# Side-chain requirements of a minibinder against RecX

This site on the regulatory protein RecX from Pseudomonadota poses a mixed chemical problem. Leucine, valine and alanine side chains lie among arginines and glutamates on a largely helical surface, so a binder has to cover nonpolar groups while accommodating the charges beside them.

The target sequence is: MGDNGAVKVRSLMLEMLARREHSSWELQRKLTVRGYQANLIEAVLAELGRDNLQSDQRFAESYIRSRAERGFGPRRIAAELKERGISEALIADGLIQERNWDSQAMKARSKRFGQALPSSFGERARQMRFLQYRGFTQEQINRALSGIDD

The starting design is a 93-residue minibinder: MSALSIVMDVLESLMNSSSDYDDDDDDSSVSRAFRRLAGSAGRVLRRYRITNPSDITDSEREILRRFIRELAKHGKMSEVILEHFLRVVKEAR

A model of the two together, with the target as the first chain:
Amino acid sequence: MGDNGAVKVRSLMLEMLARREHSSWELQRKLTVRGYQANLIEAVLAELGRDNLQSDQRFAESYIRSRAERGFGPRRIAAELKERGISEALIADGLIQERNWDSQAMKARSKRFGQALPSSFGERARQMRFLQYRGFTQEQINRALSGIDD
Amino acid sequence: MSALSIVMDVLESLMNSSSDYDDDDDDSSVSRAFRRLAGSAGRVLRRYRITNPSDITDSEREILRRFIRELAKHGKMSEVILEHFLRVVKEAR
């Protein structure tokens, strides 16, 4: 019976959204794995979107804030959001709103290597590779390795 | 299948899957109050399902609203979903 399925799908989605924001792609994948039909999932997701209970924009903003706080930079976060079905426009907007990338790069560097700036070419290269892995831009890395504020 | 029934299903699920700290830390009086409130909410849920409900009482409504707010306070419910659930419980007849 379609109404029972829709009620169950809606309940499951609301449980997930209650715990944290989810992208529409995440909800679709999780409900597909549980065996629900795509047209049912799409219909319920449309309802939740219309009611503003699910939002890709809020998911992206929350994801960016959380990952940035854990020391990851905008290039890596953008790739992760793309994998989760977030549009290029929402990714760009969210990364621009997060205005502390230089501070985050400096924080990630000092947490890993200590307060002292790299004093040799080899140490600078080592710290640069770490910050590249974390996904910071070259400009952010250069500032973090030079100790430019903040 | 009412909006309240969905809220009740979600609350039951959140209640059962809480990796709830057992309450052996300095917050034991807060934890006891939360457990008491969760127990009260559980009784509301059970009565609701048994009576095949036509409404909930004002007292039960307040218990649910307090529980929903406590879930959000403990990081177990987002603000968007909190506001939705509070509205559903307020409007339930």

All structures and effects on binding are computed rather than measured, and they may be mistaken.

In the starting model, binder M1 and the helix 1 residues I6, V10, S13 and L14 lie along the target from V7 to R19, and binder S17 hydrogen-bonds to target R19. Binder loop residue S78 meets the backbone of target A18, while V80, I81 and H84 of binder helix 4 gather around target L53. Each step makes substitutions in the running best, initially this design, and is compared with it.

## 1. V10G+K76L

With V10G+K76L, computed binding goes down sharply. Binder V10 originally rests against target S11, L14 and E15, whereas K76 only grazes target A18 and R19. The variant cannot be placed reliably on the target. Glycine removes the packing side chain and tends to destabilize helices, a plausible cause, although the two substitutions are not separated.

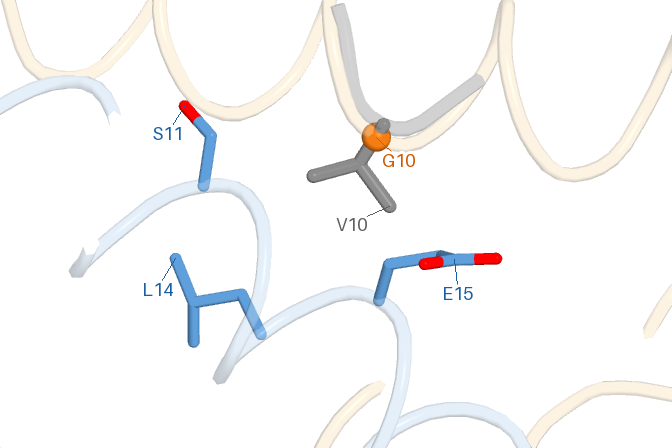
Binder V10G, with the old side chain in gray and the new residue in orange, is shown beside target S11, L14 and E15 in blue. Only one of the repeated predictions is pictured each time, with dashes for its possible hydrogen bonds; some don't hold up in repeat predictions, and the text doesn't count them.

## 2. M77A+S78M

The M77A+S78M variant is predicted to bind much more weakly, and its position on the target becomes uncertain. In the starting design, binder M77 brushes target A18 and binder S78 forms a backbone hydrogen bond with it. Methionine could in principle make that bond too, so the pair may act by changing the shape or fit of the loop.

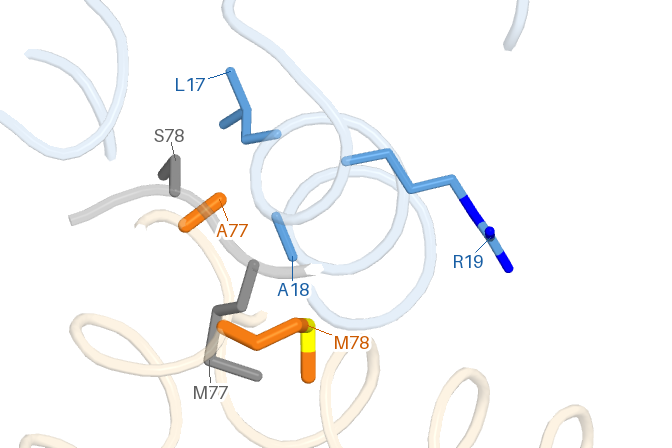
Binder M77A+S78M is superimposed on the earlier pose near target L17, A18 and R19.

## 3. S13D+I81A

After S13D+I81A, the modelled interface deteriorates severely, leaving no dependable binding arrangement. Aspartate puts a negative charge where binder S13 hydrogen-bonds to target E15. Alanine removes most of the side chain with which binder I81 covers target L17, A18 and L53. Repulsion and lost hydrophobic contact could each contribute.

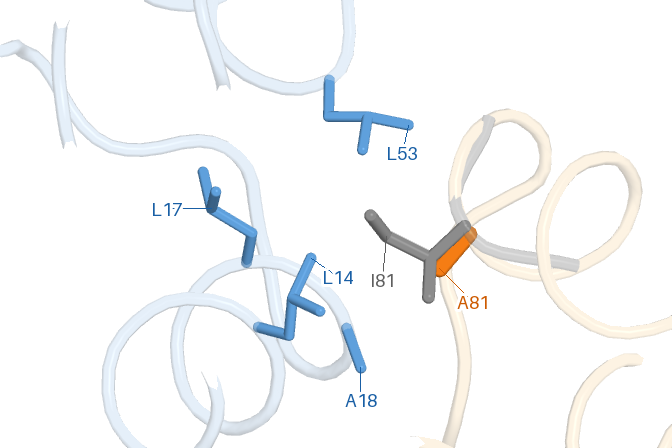
Binder I81A is overlaid on the earlier pose with target L14, L17, A18 and L53.

## 4. A3E

With A3E, computed binding goes up. Binder A3, in helix 1, has no stable target contact, but the longer, negatively charged glutamate forms a salt bridge with target R10. The gain belongs to this single substitution and probably comes from adding a charge pair without giving up existing packing. The variant becomes the running best.

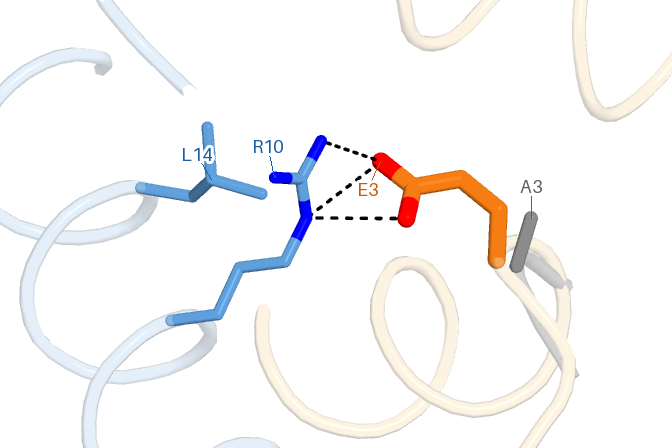
Binder A3E is shown with target R10 and L14.

## 5. S17D+S78T

Adding S17D+S78T improves the modelled interface. At binder position 17, a hydrogen bond to target R19 becomes a salt bridge. Binder T78 keeps the backbone bond to target A18, adds a hydrogen bond to the backbone of target L17 and lies against target R20. Binder S13 also gains a hydrogen bond to target R19. Either loop substitution could account for the gain, and both are carried forward alongside A3E.

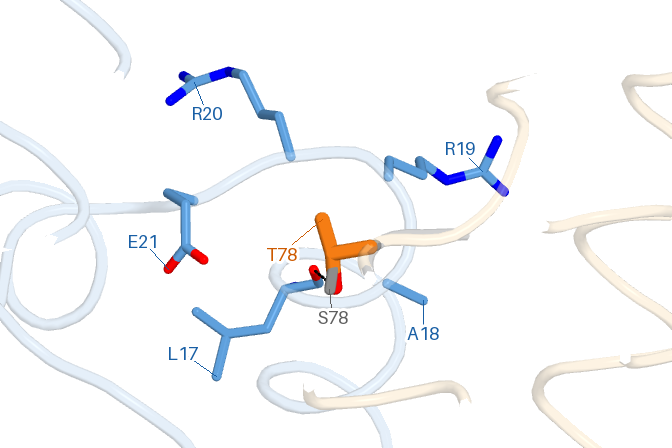
Binder S78T appears beside target L17, A18, R19, R20 and E21.

## 6. V10S

The V10S variant is predicted to bind more weakly. In the running best, binder V10 contacts target L14 and E15. Serine keeps the E15 contact and hydrogen-bonds to the backbone of target S11, but loses the leucine. Binder L14 newly touches target A18, and binder F85 settles against target L14. These additions apparently do not make up for the nonpolar surface of valine.

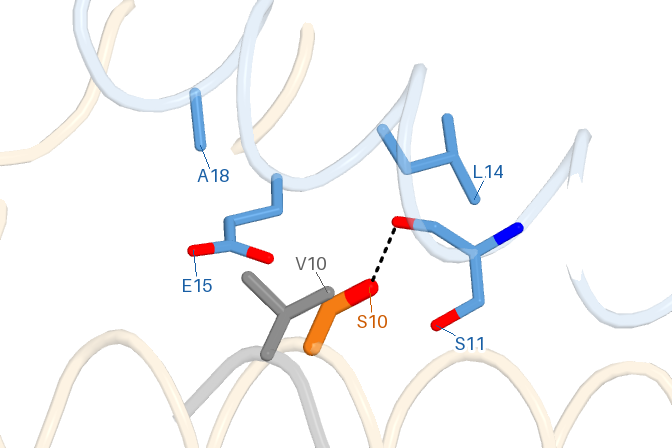
Binder V10S is shown among target S11, L14, E15 and A18.

## 7. S18V+D25G

S18V+D25G leaves computed binding essentially unchanged. Neither binder loop position makes a lasting contact with the target before or after, which is consistent with this tolerance. The pair is not retained.

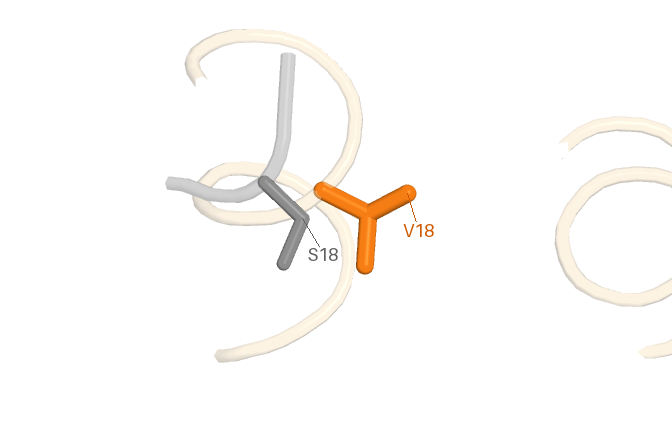
Binder S18V is shown, with no target residue near enough to draw.

## 8. I6T+S13I

With I6T+S13I, the modelled interface deteriorates. Binder I6 spans target V7, R10 and S11, whereas the smaller, more polar threonine reaches only S11. Isoleucine at binder position 13 still touches target E15 but cannot keep the side-chain hydrogen bonds to target E15 and R19. Either loss may matter, and a new contact between binder V10 and target S11 does not offset them.

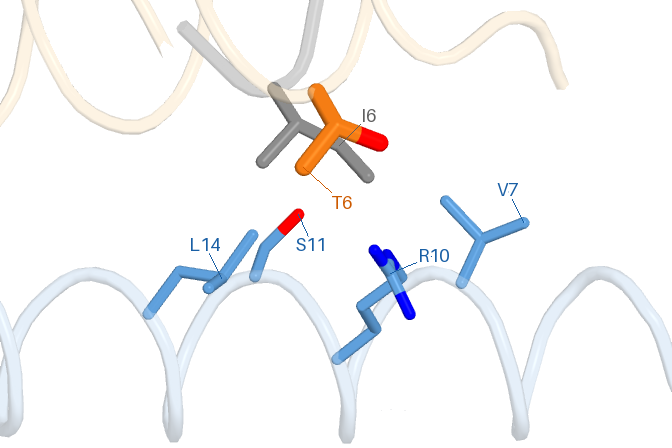
Binder I6T is shown against target V7, R10, S11 and L14.

## 9. T51S+L82A

The T51S+L82A variant is predicted to bind more tightly and becomes the running best. Neither binder position 51 in helix 2 nor position 82 in helix 4 has a persistent target contact in either model, so direct contacts do not explain the gain. Elsewhere, binder I6 now reaches target L14 and binder M77 rests on target A18. The smaller side chains may let the binder settle differently.

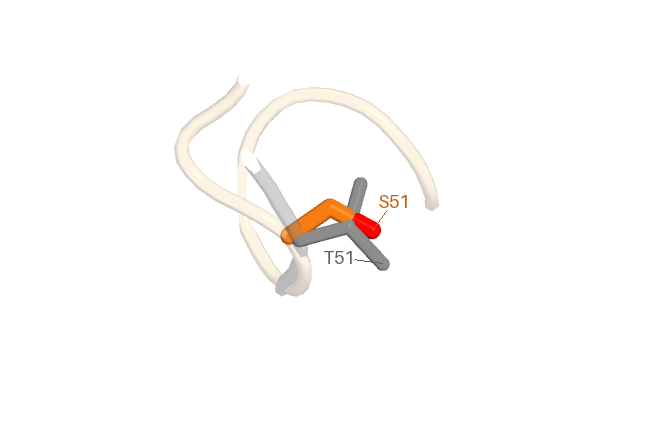
Binder T51S is shown without target residues, as none lies close by.

## 10. I6L+I81E

I6L+I81E sends computed binding steeply down, and no reliable pose emerges. Glutamate brings a charge to where binder I81 meets the nonpolar target residues L17, A18 and L53, and burying it there is likely to be costly. Leucine also branches differently from binder I6 and may fit target V7, R10, S11 and L14 less well.

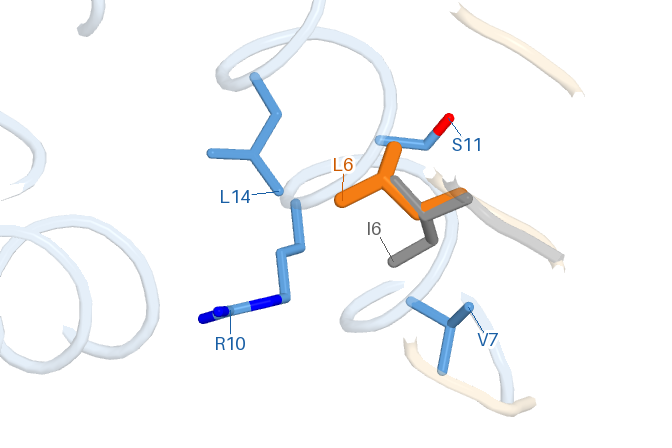
Binder I6L is laid onto the earlier pose beside target V7, R10, S11 and L14.

## 11. M77L+V80L

With M77L+V80L, the design is predicted to bind more weakly. Binder L77 preserves the contact with target A18. Binder L80 keeps target R58 but loses target L53, while binder V10 gains target L14. Leucine is larger than valine and also hydrophobic, so the lost contact suggests a shape mismatch, although an effect of M77L is not excluded.

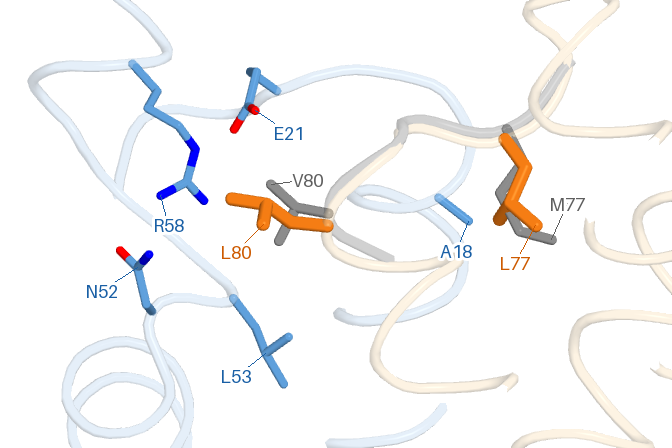
Binder M77L+V80L is shown with target A18, E21, N52, L53 and R58.

## 12. S13D+F85Y

Under S13D+F85Y, the modelled interface deteriorates greatly. Binder D13 loses the hydrogen bonds that serine makes to target E15 and R19, and its carboxylate sits close to that of E15. Binder residue 85 only skims target L14, whether as phenylalanine or tyrosine. Charge repulsion is the likelier explanation and agrees with step 3, though neither step tests S13D alone.

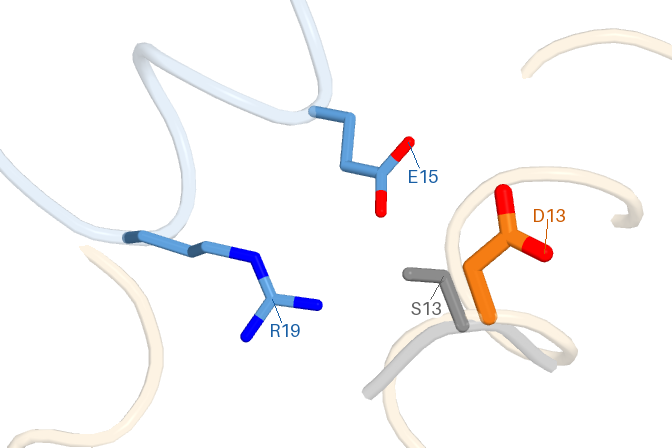
Binder S13D appears next to target E15 and R19.

## 13. V10N+H84D

Following V10N+H84D, computed binding goes down. Binder N10 stays against target E15 and adds a hydrogen bond to its backbone, and binder D84 still touches target L53. The losses lie elsewhere: binder E3 gives up its salt bridge with target R10, and binder I6 leaves target R10 and L14. Asparagine may displace helix 1, and aspartate may be a poor neighbor for leucine. As in step 6, a new hydrogen bond at position 10 comes with no net benefit.

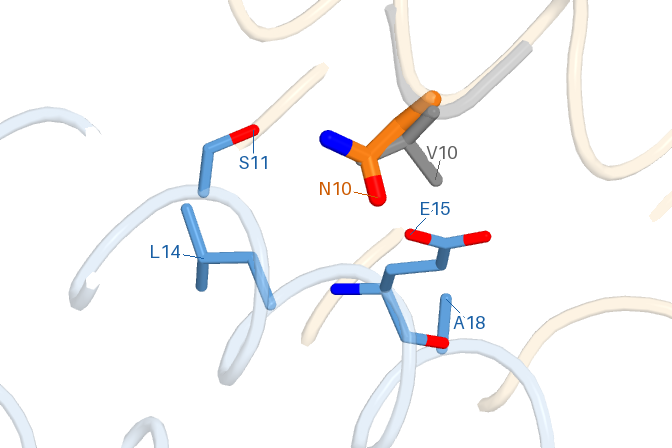
Binder V10N is shown with target S11, L14, E15 and A18.

## 14. S13W+I81Y

The S13W+I81Y variant is predicted to bind far more weakly. Binder W13 hydrogen-bonds to target E15 and lies against E15 and R19. Binder Y81 keeps the contacts of isoleucine, adding target L14 and a hydrogen bond to the backbone of target L53. However, binder I6 loses target R10 and L14, and binder T78 loses its bond to target L17. The bulky rings may gain local contacts at the expense of the overall fit.

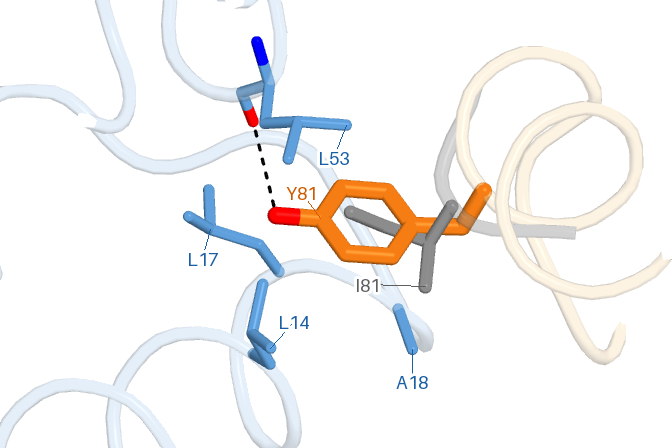
Binder I81Y is shown among target L14, L17, A18 and L53.

## 15. S13A+R35E

With S13A+R35E, computed binding holds about level, and the running best stays. Binder A13 touches target E15 without the hydrogen bonds to target E15 and R19, and binder position 35 in helix 2 remains without a stable contact. Those bonds thus appear dispensable. Any harm from the other substitutions at position 13 more likely reflects their charge or size.

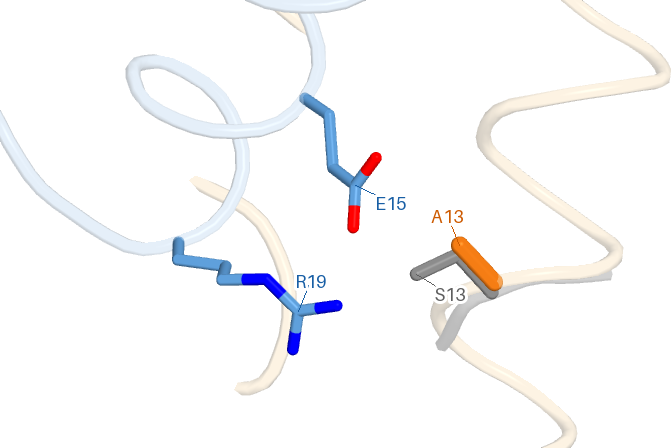
Binder S13A is shown beside target E15 and R19.

## 16. V80I

V80I makes no appreciable difference to computed binding and is not carried forward. Like valine, binder I80 contacts both target L53 and R58. Valine and isoleucine branch at the beta carbon, unlike the leucine of step 11, which suggests that branching matters more here than an extra carbon.

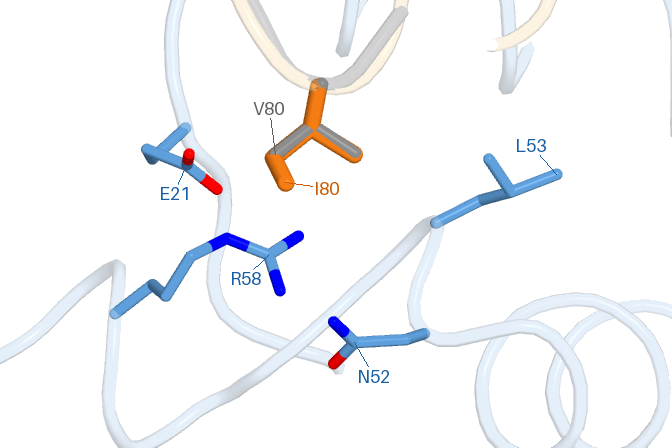
Binder V80I appears with target E21, N52, L53 and R58.

## 17. T78S+F85M

The T78S+F85M variant is predicted to bind about as tightly as the running best, which is kept. Binder S78 retains the backbone bond to target A18 and rests against it, but loses target L17 and R20. Binder M85 makes no lasting contact. Binder M1 and M77 lose target V7 and A18, respectively, and binder S13 loses its bond to target E15, while binder V10 gains target L14. The extra contacts of threonine seem inessential, which hints that S17D matters more in step 5 without establishing it.

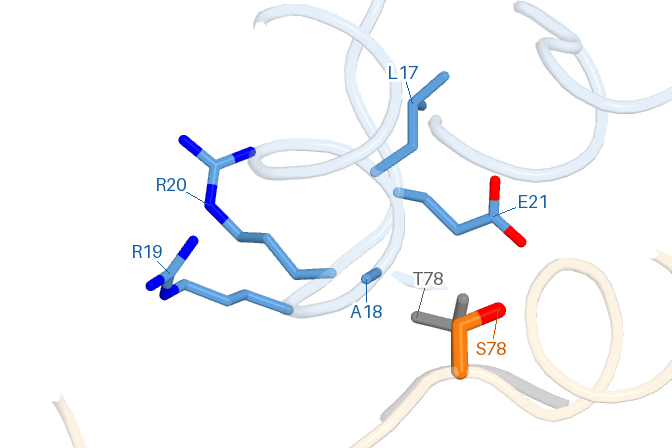
Binder T78S is shown near target L17, A18, R19, R20 and E21.

## 18. D9S+T78Y

With D9S+T78Y, the modelled interface deteriorates drastically, and the binder has no well-defined placement. Binder D9, in helix 1, only brushes target S11, whereas T78 sits against the backbone of target L17 and A18. Tyrosine may be too large for that space, as methionine may be in step 2, although D9S could contribute.

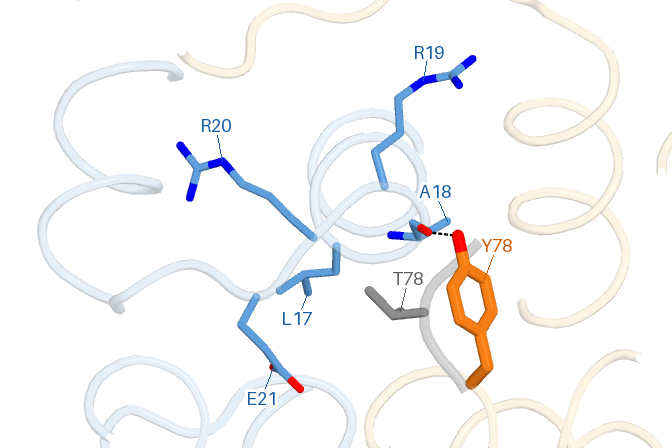
Binder T78Y is superimposed on the earlier pose with target L17, A18, R19, R20 and E21.

## The resulting design and what the site favors

The best design overall comes from step 9. It carries A3E+S17D+T51S+S78T+L82A, has a confidently modelled interface and is predicted to bind much more tightly than the start.

Its sequence is: MSELSIVMDVLESLMNDSSDYDDDDDDSSVSRAFRRLAGSAGRVLRRYRISNPSDITDSEREILRRFIRELAKHGKMTEVIAEHFLRVVKEAR

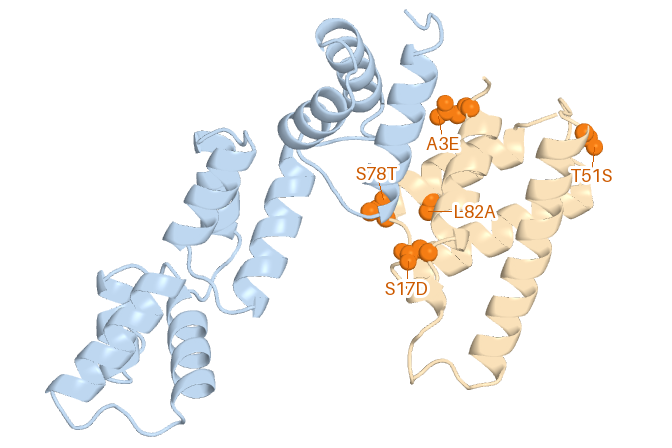
The whole complex shows the target in pale blue, the binder in pale orange and the side chains that differ from the start as orange spheres.

The predictions favor a nonpolar center built from branched side chains. Binder I6 and V10 lie along the target helix, and binder I81 covers target L17, A18 and L53. Valine or isoleucine at binder position 80 spans target L53 and R58. Around this center, the models favor acidic residues facing arginines: binder E3 with target R10, the only gain traced to a single substitution, and binder D17 with target R19. Small, neutral residues suit the close approaches, with serine or alanine at binder position 13 and serine or threonine at 78.

Most evidence on what to avoid comes from paired substitutions and is correspondingly less certain. The predictions disfavor glycine or polar residues at binder position 10, aspartate at 13 beside target E15, bulk at 13 or 78, leucine at 80, threonine or leucine in place of I6, and small, charged or aromatic replacements for I81. They favor preserving the fit of the nonpolar center and adding complementary charges at its edges.